Target, phosphoglycerate mutase from Betaproteobacteria: MLRHGDIDHDGRLIGLTDLPLTELGQQQLEHSWKRISNLAPVTCIATSPLQRCREFAVKQALSGSLTLKVDPRFAEMDFGGWDGQPVADLEQAHPGWGDALADGRLSPPGGETFEQFRTRALAGLADWMTEARGSHRLLVTHGGVITVLMAELLGTEFAVAKLMTVQRGGFVQLSMLEGHPAYLLRLESACAD

Starting design, a minibinder of 63 residues: SRFDIYMHVLRNPNTSPSIVRFAVEHYVRDPSLTGAQRAEVRRQIREAAKDPRLRFLRAYENA

The predicted pose of the binder on its target:
């Protein structure tokens, strides 16, 4: 799974707000793609529909003649009224909002609940794992989606999966064998600043 | 399919002009499309070319 690169977030919480990658963000993804391509012959890409994921995925799918799936179920959480707000203001108004969100005690006004977010991300993964069975697969998505999917695939709690941080432009490689638990093979940062 | 990628790129107004150019340059060299698929891509190129940011698409309207 590859997390999109740098964006001009200005310390704000970004969900469905469709920000482009910065030049640095594009370079981060290009460097990570080179590393990923040396590890495995990727043949299938799935992506979030948001441009910070999708534009890179389109480029690589066309260049390498890969299959591409654009799936809205891999979009970042819909933060509703919190989208575009300074993270510092959210923390001040709702101390520990991340844990309260994950526990279902708090939800963004006009957005989705954490369980709705988790359910759609897992459904998207299940469908794509079936469609791309036996292939080397790349998912281009967001930090929240990666954490939810890692928790499920590794059979752990979301709070534990949150400790396995995937930085913007970084990736995680999992080994997925039928009848076996998933194994975390690599957790890679983008190039150093 | 690549046809679906071309259509997705041309229909989505949030796709950057550089990615649109990249996609249509691949399209014109793509031998795998049917005549019906090419006709549909040409239709979407003509529609997308109405965007001032994508005026370069006029060169591809008959590809």

The site centred on a target helix that presented charged Arg54 and Glu55, followed by Val58, Lys59 and Leu62, with Leu68 and Val70 on a neighbouring strand. From the binder's first helix, Ile5, Tyr6 and Val9 covered the hydrophobic patch of Val58, Leu62 and Leu68, while His8 rested against Arg54 and Val70. In the binder's loop, Asn14, Thr15 and Ser16 hydrogen-bonded to target Asp18, Arg54 and Glu55, respectively. Its second helix laid Ile19, Phe22 and His26 along the target helix.

All structures and binding effects described here, however plausible, were predicted rather than measured. Each mutant was built from and compared with the reference, the best design so far, beginning with the starting design.

The first mutant had leucine in place of Asn12, threonine in place of Asn14 and leucine in place of Phe22, and was expected to reduce affinity. In the reference, Asn12 grazed target Arg54, Asn14 bonded to Asp18, and Phe22 lay against Lys59 and Leu62. The shorter threonine may have failed to reach Asp18, but the mutant could not be placed reliably and no mutation could be singled out.

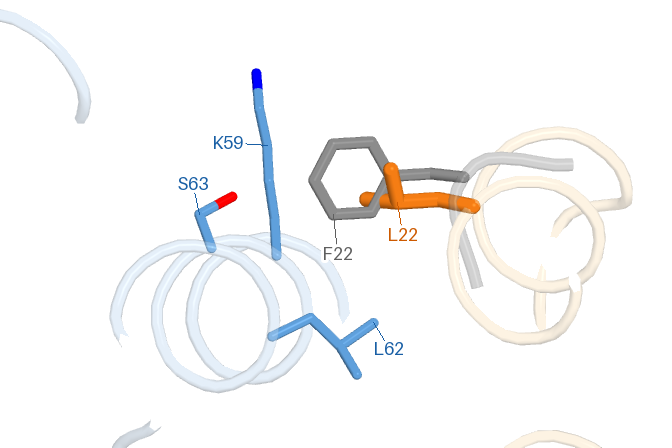
Leucine in place of binder Phe22 near target Lys59, Leu62 and Ser63, with the old side chain gray, the new one orange and target residues blue. Here and below, any dashes link polar atoms that lie close in one sampled model; some don't hold up in repeat predictions, and the text doesn't count them.

Asparagine in place of Arg2, with leucine in place of Val9, was expected to reduce affinity. Arg2 had hydrogen-bonded to target Ser65, and Val9 had sat against Val58. The new contacts were uncertain, though leucine may have been too bulky for a space that suited valine.

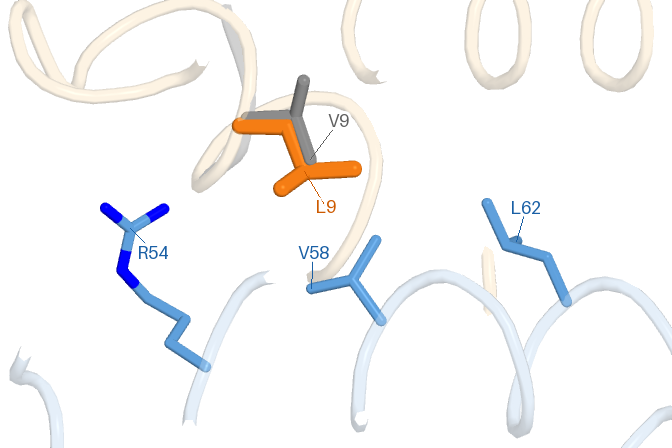
Leucine in place of Val9, overlaid on the reference pose near target Arg54, Val58 and Leu62.

With valine in place of Ile5 and aspartate in place of His8, affinity was expected to stay about the same. Valine kept isoleucine's contacts with target Leu62 and Leu68. Aspartate exchanged histidine's packing against Arg54 and Val70 for a salt bridge to Arg54, and binder Arg2 gained a hydrogen bond to the backbone of target Leu62. The gains may simply have offset the lost packing, and the reference stayed.

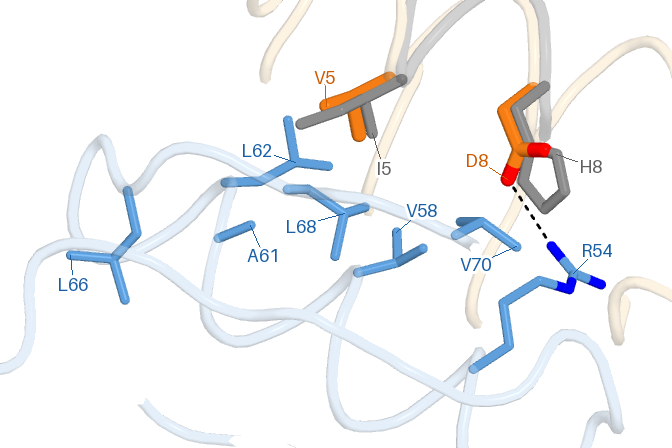
Valine in place of Ile5 and aspartate in place of His8, with target residues including Arg54, Leu62, Leu68 and Val70.

Histidine in place of Asn14, together with tryptophan in place of both Ser16 and Ala23, was expected to reduce affinity. Asn14 and Ser16 had bonded to target Asp18 and Glu55, while Ala23 only brushed Leu62. No dependable binding arrangement emerged. Large rings plausibly disturbed the loop's hydrogen bonds, although the tryptophan at position 23 could also have contributed.

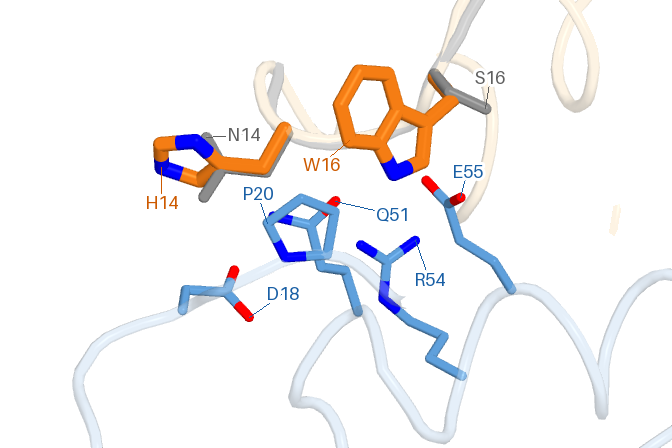
Tryptophan in place of Ser16 and histidine in place of Asn14, overlaid on the reference pose near target Asp18, Arg54 and Glu55.

Glutamate in place of His8 and glutamine in place of Thr15 were expected to leave affinity much as it was. Both original residues had engaged target Arg54, by packing and hydrogen bonding respectively. An acid and an amide could also suit an arginine, but the mutant's placement was too uncertain to show this, and neither was kept.

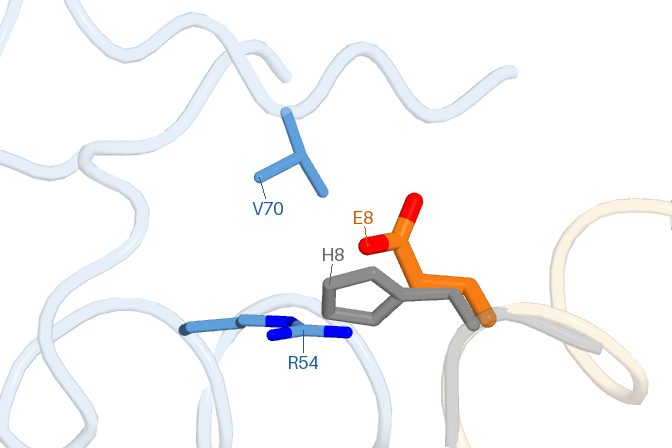
Glutamate in place of His8, beside target Arg54 and Val70.

A mutant carrying isoleucine in place of Val9, aspartate in place of Ser16 and leucine in place of Phe22 was expected to reduce affinity. The original residues had met target Val58, Glu55 and the Lys59–Leu62 surface, respectively, and the new contacts were unresolved. Repulsion between aspartate and Glu55 was one reasonable explanation, and crowding at position 9 was another.

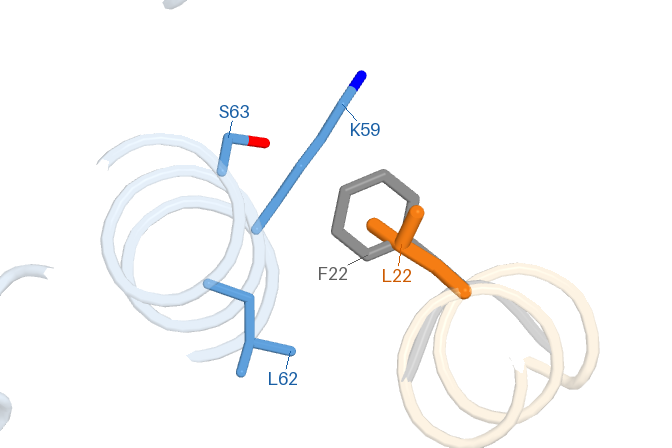
Leucine in place of Phe22, overlaid on the reference pose near target Lys59, Leu62 and Ser63.

For glutamine in place of Arg2, valine in place of Ile5 and asparagine in place of His8, little change in affinity was expected. Gln2 traded the bond to target Ser65 for one to the Ala61 backbone and leaned on Leu62. Val5 still met Leu62 and Leu68, whereas Asn8 only skimmed Arg54, Val58 and Val70. The mutant was not adopted, but it again suggested that histidine's packing was replaceable.

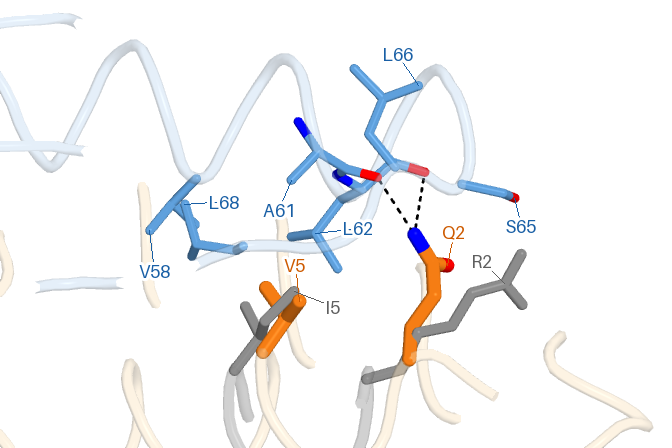
Valine in place of Ile5 and glutamine in place of Arg2, with target residues including Ala61, Leu62, Ser65 and Leu68.

Putting methionine in place of Val9 and tyrosine in place of His26 was expected to reduce affinity. Val9 had rested on target Val58 and His26 on Leu62, and the mutant had no trustworthy placement. Every enlargement of Val9 had now accompanied a loss, consistent with a tight space, though none had been tested alone.

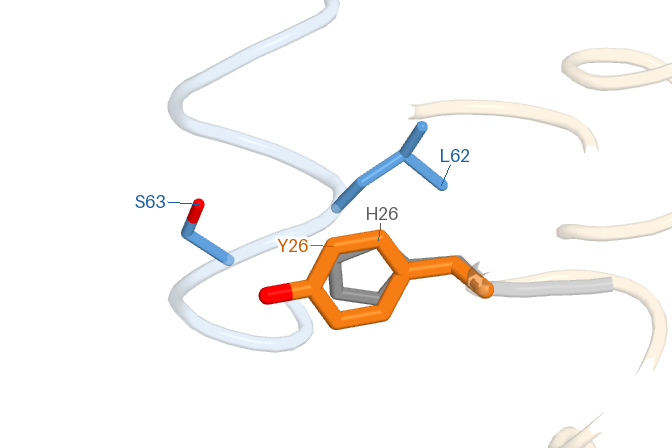
Tyrosine in place of His26, overlaid on the reference pose near target Leu62 and Ser63.

Glutamine in place of Arg2, paired with leucine in place of Phe22, was expected to enhance affinity. Gln2 gave up the hydrogen bond to target Ser65 and made only glancing contacts nearby. Leu22 preserved the packing against Lys59 and Leu62, and binder Ile19 gained contact with target Val58. The smaller leucine may have let the second helix settle more snugly, although neither mutation was isolated. Leu22 had also appeared in poorer mutants, a reminder that a group's result need not apply to each member. Both mutations entered the new reference.

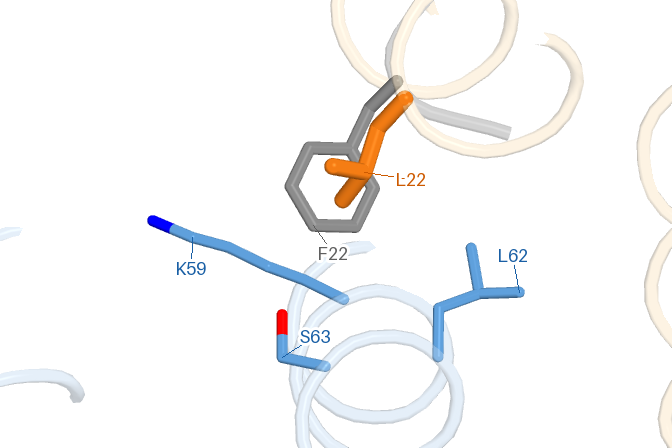
Leucine in place of Phe22, beside target Lys59, Leu62 and Ser63.

Aspartate in place of His8 and glutamine in place of Asn12 were expected to make no appreciable difference to affinity. Instead of histidine's packing, Asp8 formed a salt bridge and a backbone hydrogen bond with target Arg54. Gln12 lay against the same arginine, which Asn12 had scarcely reached. These attractive-looking contacts brought no net predicted gain, so the reference was retained.

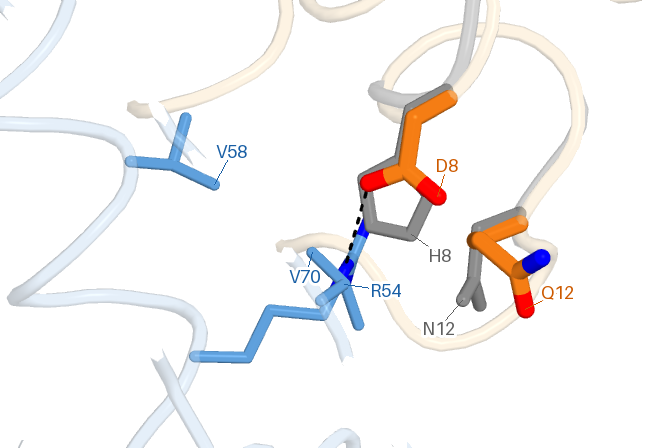
Aspartate in place of His8 and glutamine in place of Asn12, near target Arg54, Val58 and Val70.

Asparagine in place of His8, combined with isoleucine in place of Ala23, was expected to reduce affinity greatly. His8 had covered target Arg54 and Val70, and Ala23 had lightly touched Leu62. The mutant could not be positioned with confidence. The old contacts did not explain so large a loss, particularly since Asn8 had been tolerated earlier.

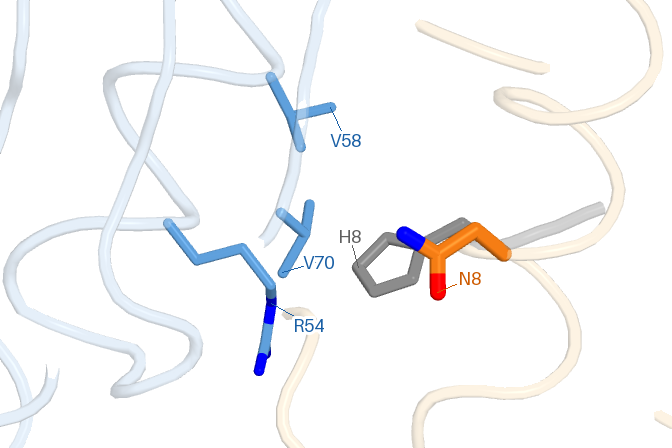
Asparagine in place of His8, overlaid on the reference pose near target Arg54, Val58 and Val70.

Aspartate in place of Asn12, isoleucine in place of Ala23 and leucine in place of Val41 were together expected to enhance affinity greatly. Where asparagine had grazed target Arg54, the similarly sized but negatively charged Asp12 packed against it and formed a salt bridge. Ile23 reached the hydrophobic Val58, while position 41, in the binder's third helix, had no lasting target contact before or after.

Elsewhere, binder Gln2 gained packing against target Thr67 and a hydrogen bond to the Leu68 backbone, and binder Tyr6 reached Val58. Binder Ile5 lost contact with Leu62, and His8 with Arg54 and Val70. The new charge pair and fuller cover of Val58 plausibly drove the gain, but the credit could not be divided. Ile23 had now accompanied both a large loss and a large gain, so the mutations alongside it evidently mattered. All three mutations were carried into the reference.

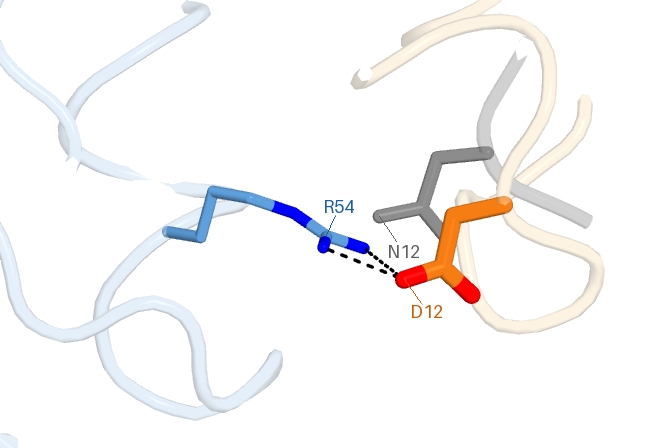
Aspartate in place of Asn12, beside target Arg54.

With valine in place of Ile5 and leucine in place of Tyr27, affinity was expected to hold roughly steady. Valine met target Leu68 just as isoleucine had, and neither residue at position 27 engaged the target consistently. Isoleucine's extra carbon again seemed dispensable, and the reference was unchanged.

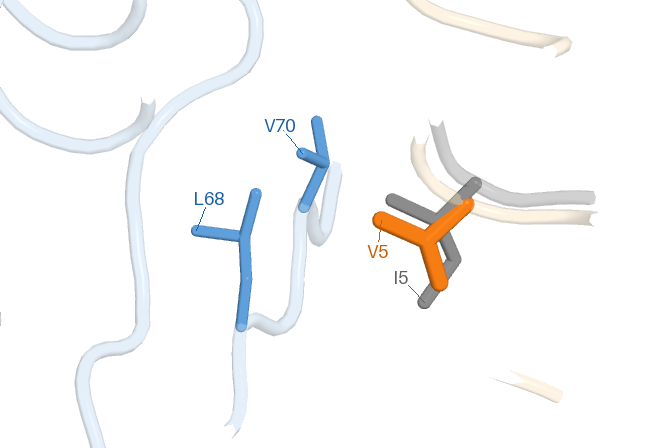
Valine in place of Ile5, near target Leu68 and Val70.

Phenylalanine in place of Tyr6 and histidine in place of Ile19 were expected to reduce affinity sharply. In the reference, Tyr6 lay across target Val58, Leu62 and Leu68, and Ile19 across Glu55, Val58 and Lys59. The mutant's contacts could not be established. A polar histidine may have fitted poorly in isoleucine's central position, though the loss of tyrosine's hydroxyl could also have mattered.

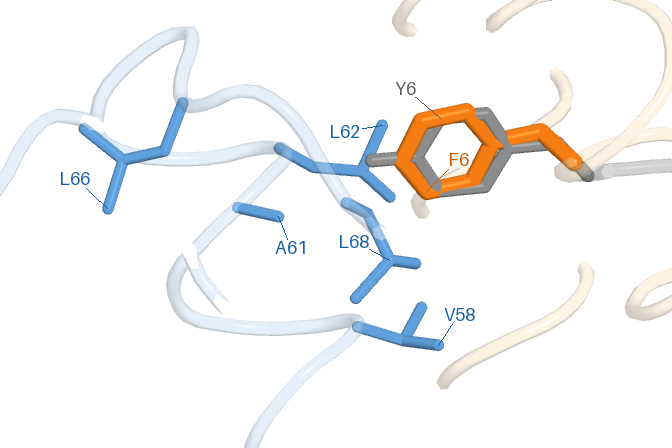
Phenylalanine in place of Tyr6, with target residues including Val58, Leu62 and Leu68.

A mutant with tyrosine in place of both Asn14 and Ser16, and valine in place of His26, was expected to reduce affinity greatly. It altered the residues bonded to target Asp18 and Glu55 and shortened a side chain resting on Leu62. No reliable complex emerged, but the result fitted the earlier suggestion that this loop accommodated rings poorly.

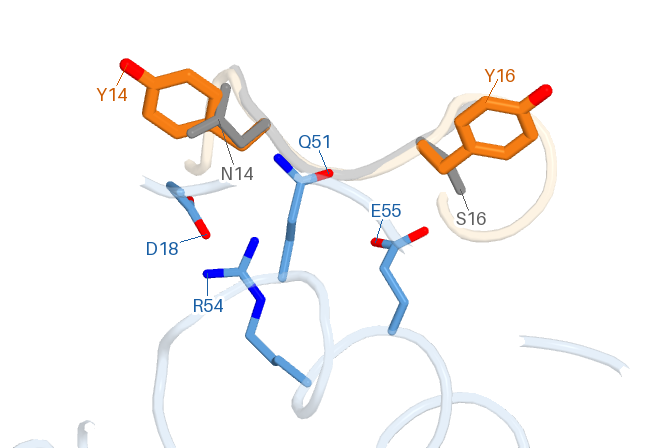
Tyrosine in place of both Ser16 and Asn14, overlaid on the reference pose near target Asp18, Gln51, Arg54 and Glu55.

From alanine in place of Gln2 and lysine in place of Ser16, a large reduction in affinity was expected. Gln2 had engaged target Thr67 and the Leu68 backbone, while Ser16 had bonded to Glu55 through both backbone and side chain. The new arrangement was uncertain. Although lysine's charge complemented Glu55, its long chain probably could not reproduce serine's close geometry, and alanine may have surrendered the contacts with the strand.

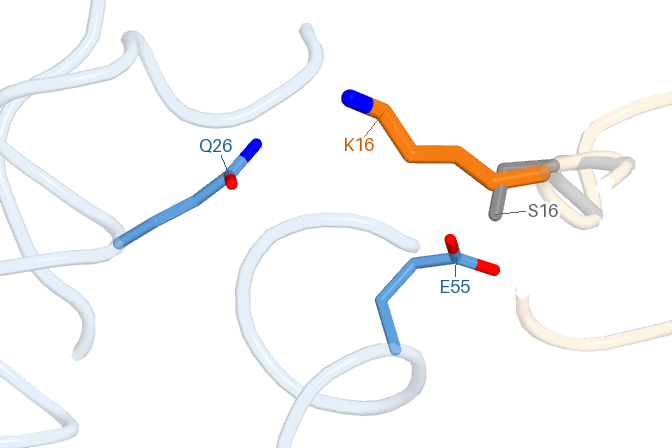
Lysine in place of Ser16, overlaid on the reference pose near target Gln26 and Glu55.

The best design overall was: SQFDIYMHVLRDPNTSPSIVRLIVEHYVRDPSLTGAQRAELRRQIREAAKDPRLRFLRAYENA

It carried glutamine in place of Arg2, aspartate in place of Asn12, leucine in place of Phe22, isoleucine in place of Ala23 and leucine in place of Val41. Together these were expected to enhance affinity greatly over the starting design, and the interface was predicted with confidence.

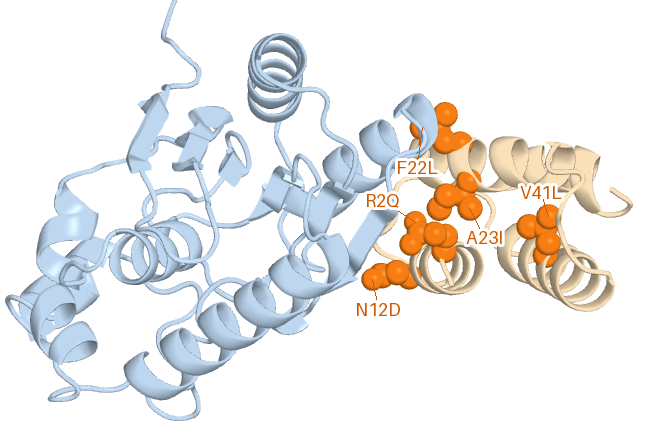
The whole final complex, with the target pale blue, the binder pale orange and side chains that differ from the start as orange spheres.

The predictions favored a binder that covered the target's hydrophobic patch and flanked it with closely fitted polar groups. Binder Tyr6 and the aliphatic Val9, Ile19 and Ile23 gathered around target Val58, with Leu22 against Lys59, His26 against Leu62, and either isoleucine or valine at position 5 against Leu68. In the binder's loop, they favored short polar side chains: Asp12 and Thr15 for target Arg54, Asn14 for Asp18, and Ser16 for Glu55. At the other edge, binder Gln2 supplied a hydrogen bond to the strand's backbone, while an acid at position 8 offered no advantage. The changes to avoid, all judged in combination with others, were enlarging Val9, replacing Asn14 or His26, putting a bulky or charged residue at position 16, and pairing phenylalanine at position 6 with histidine at position 19.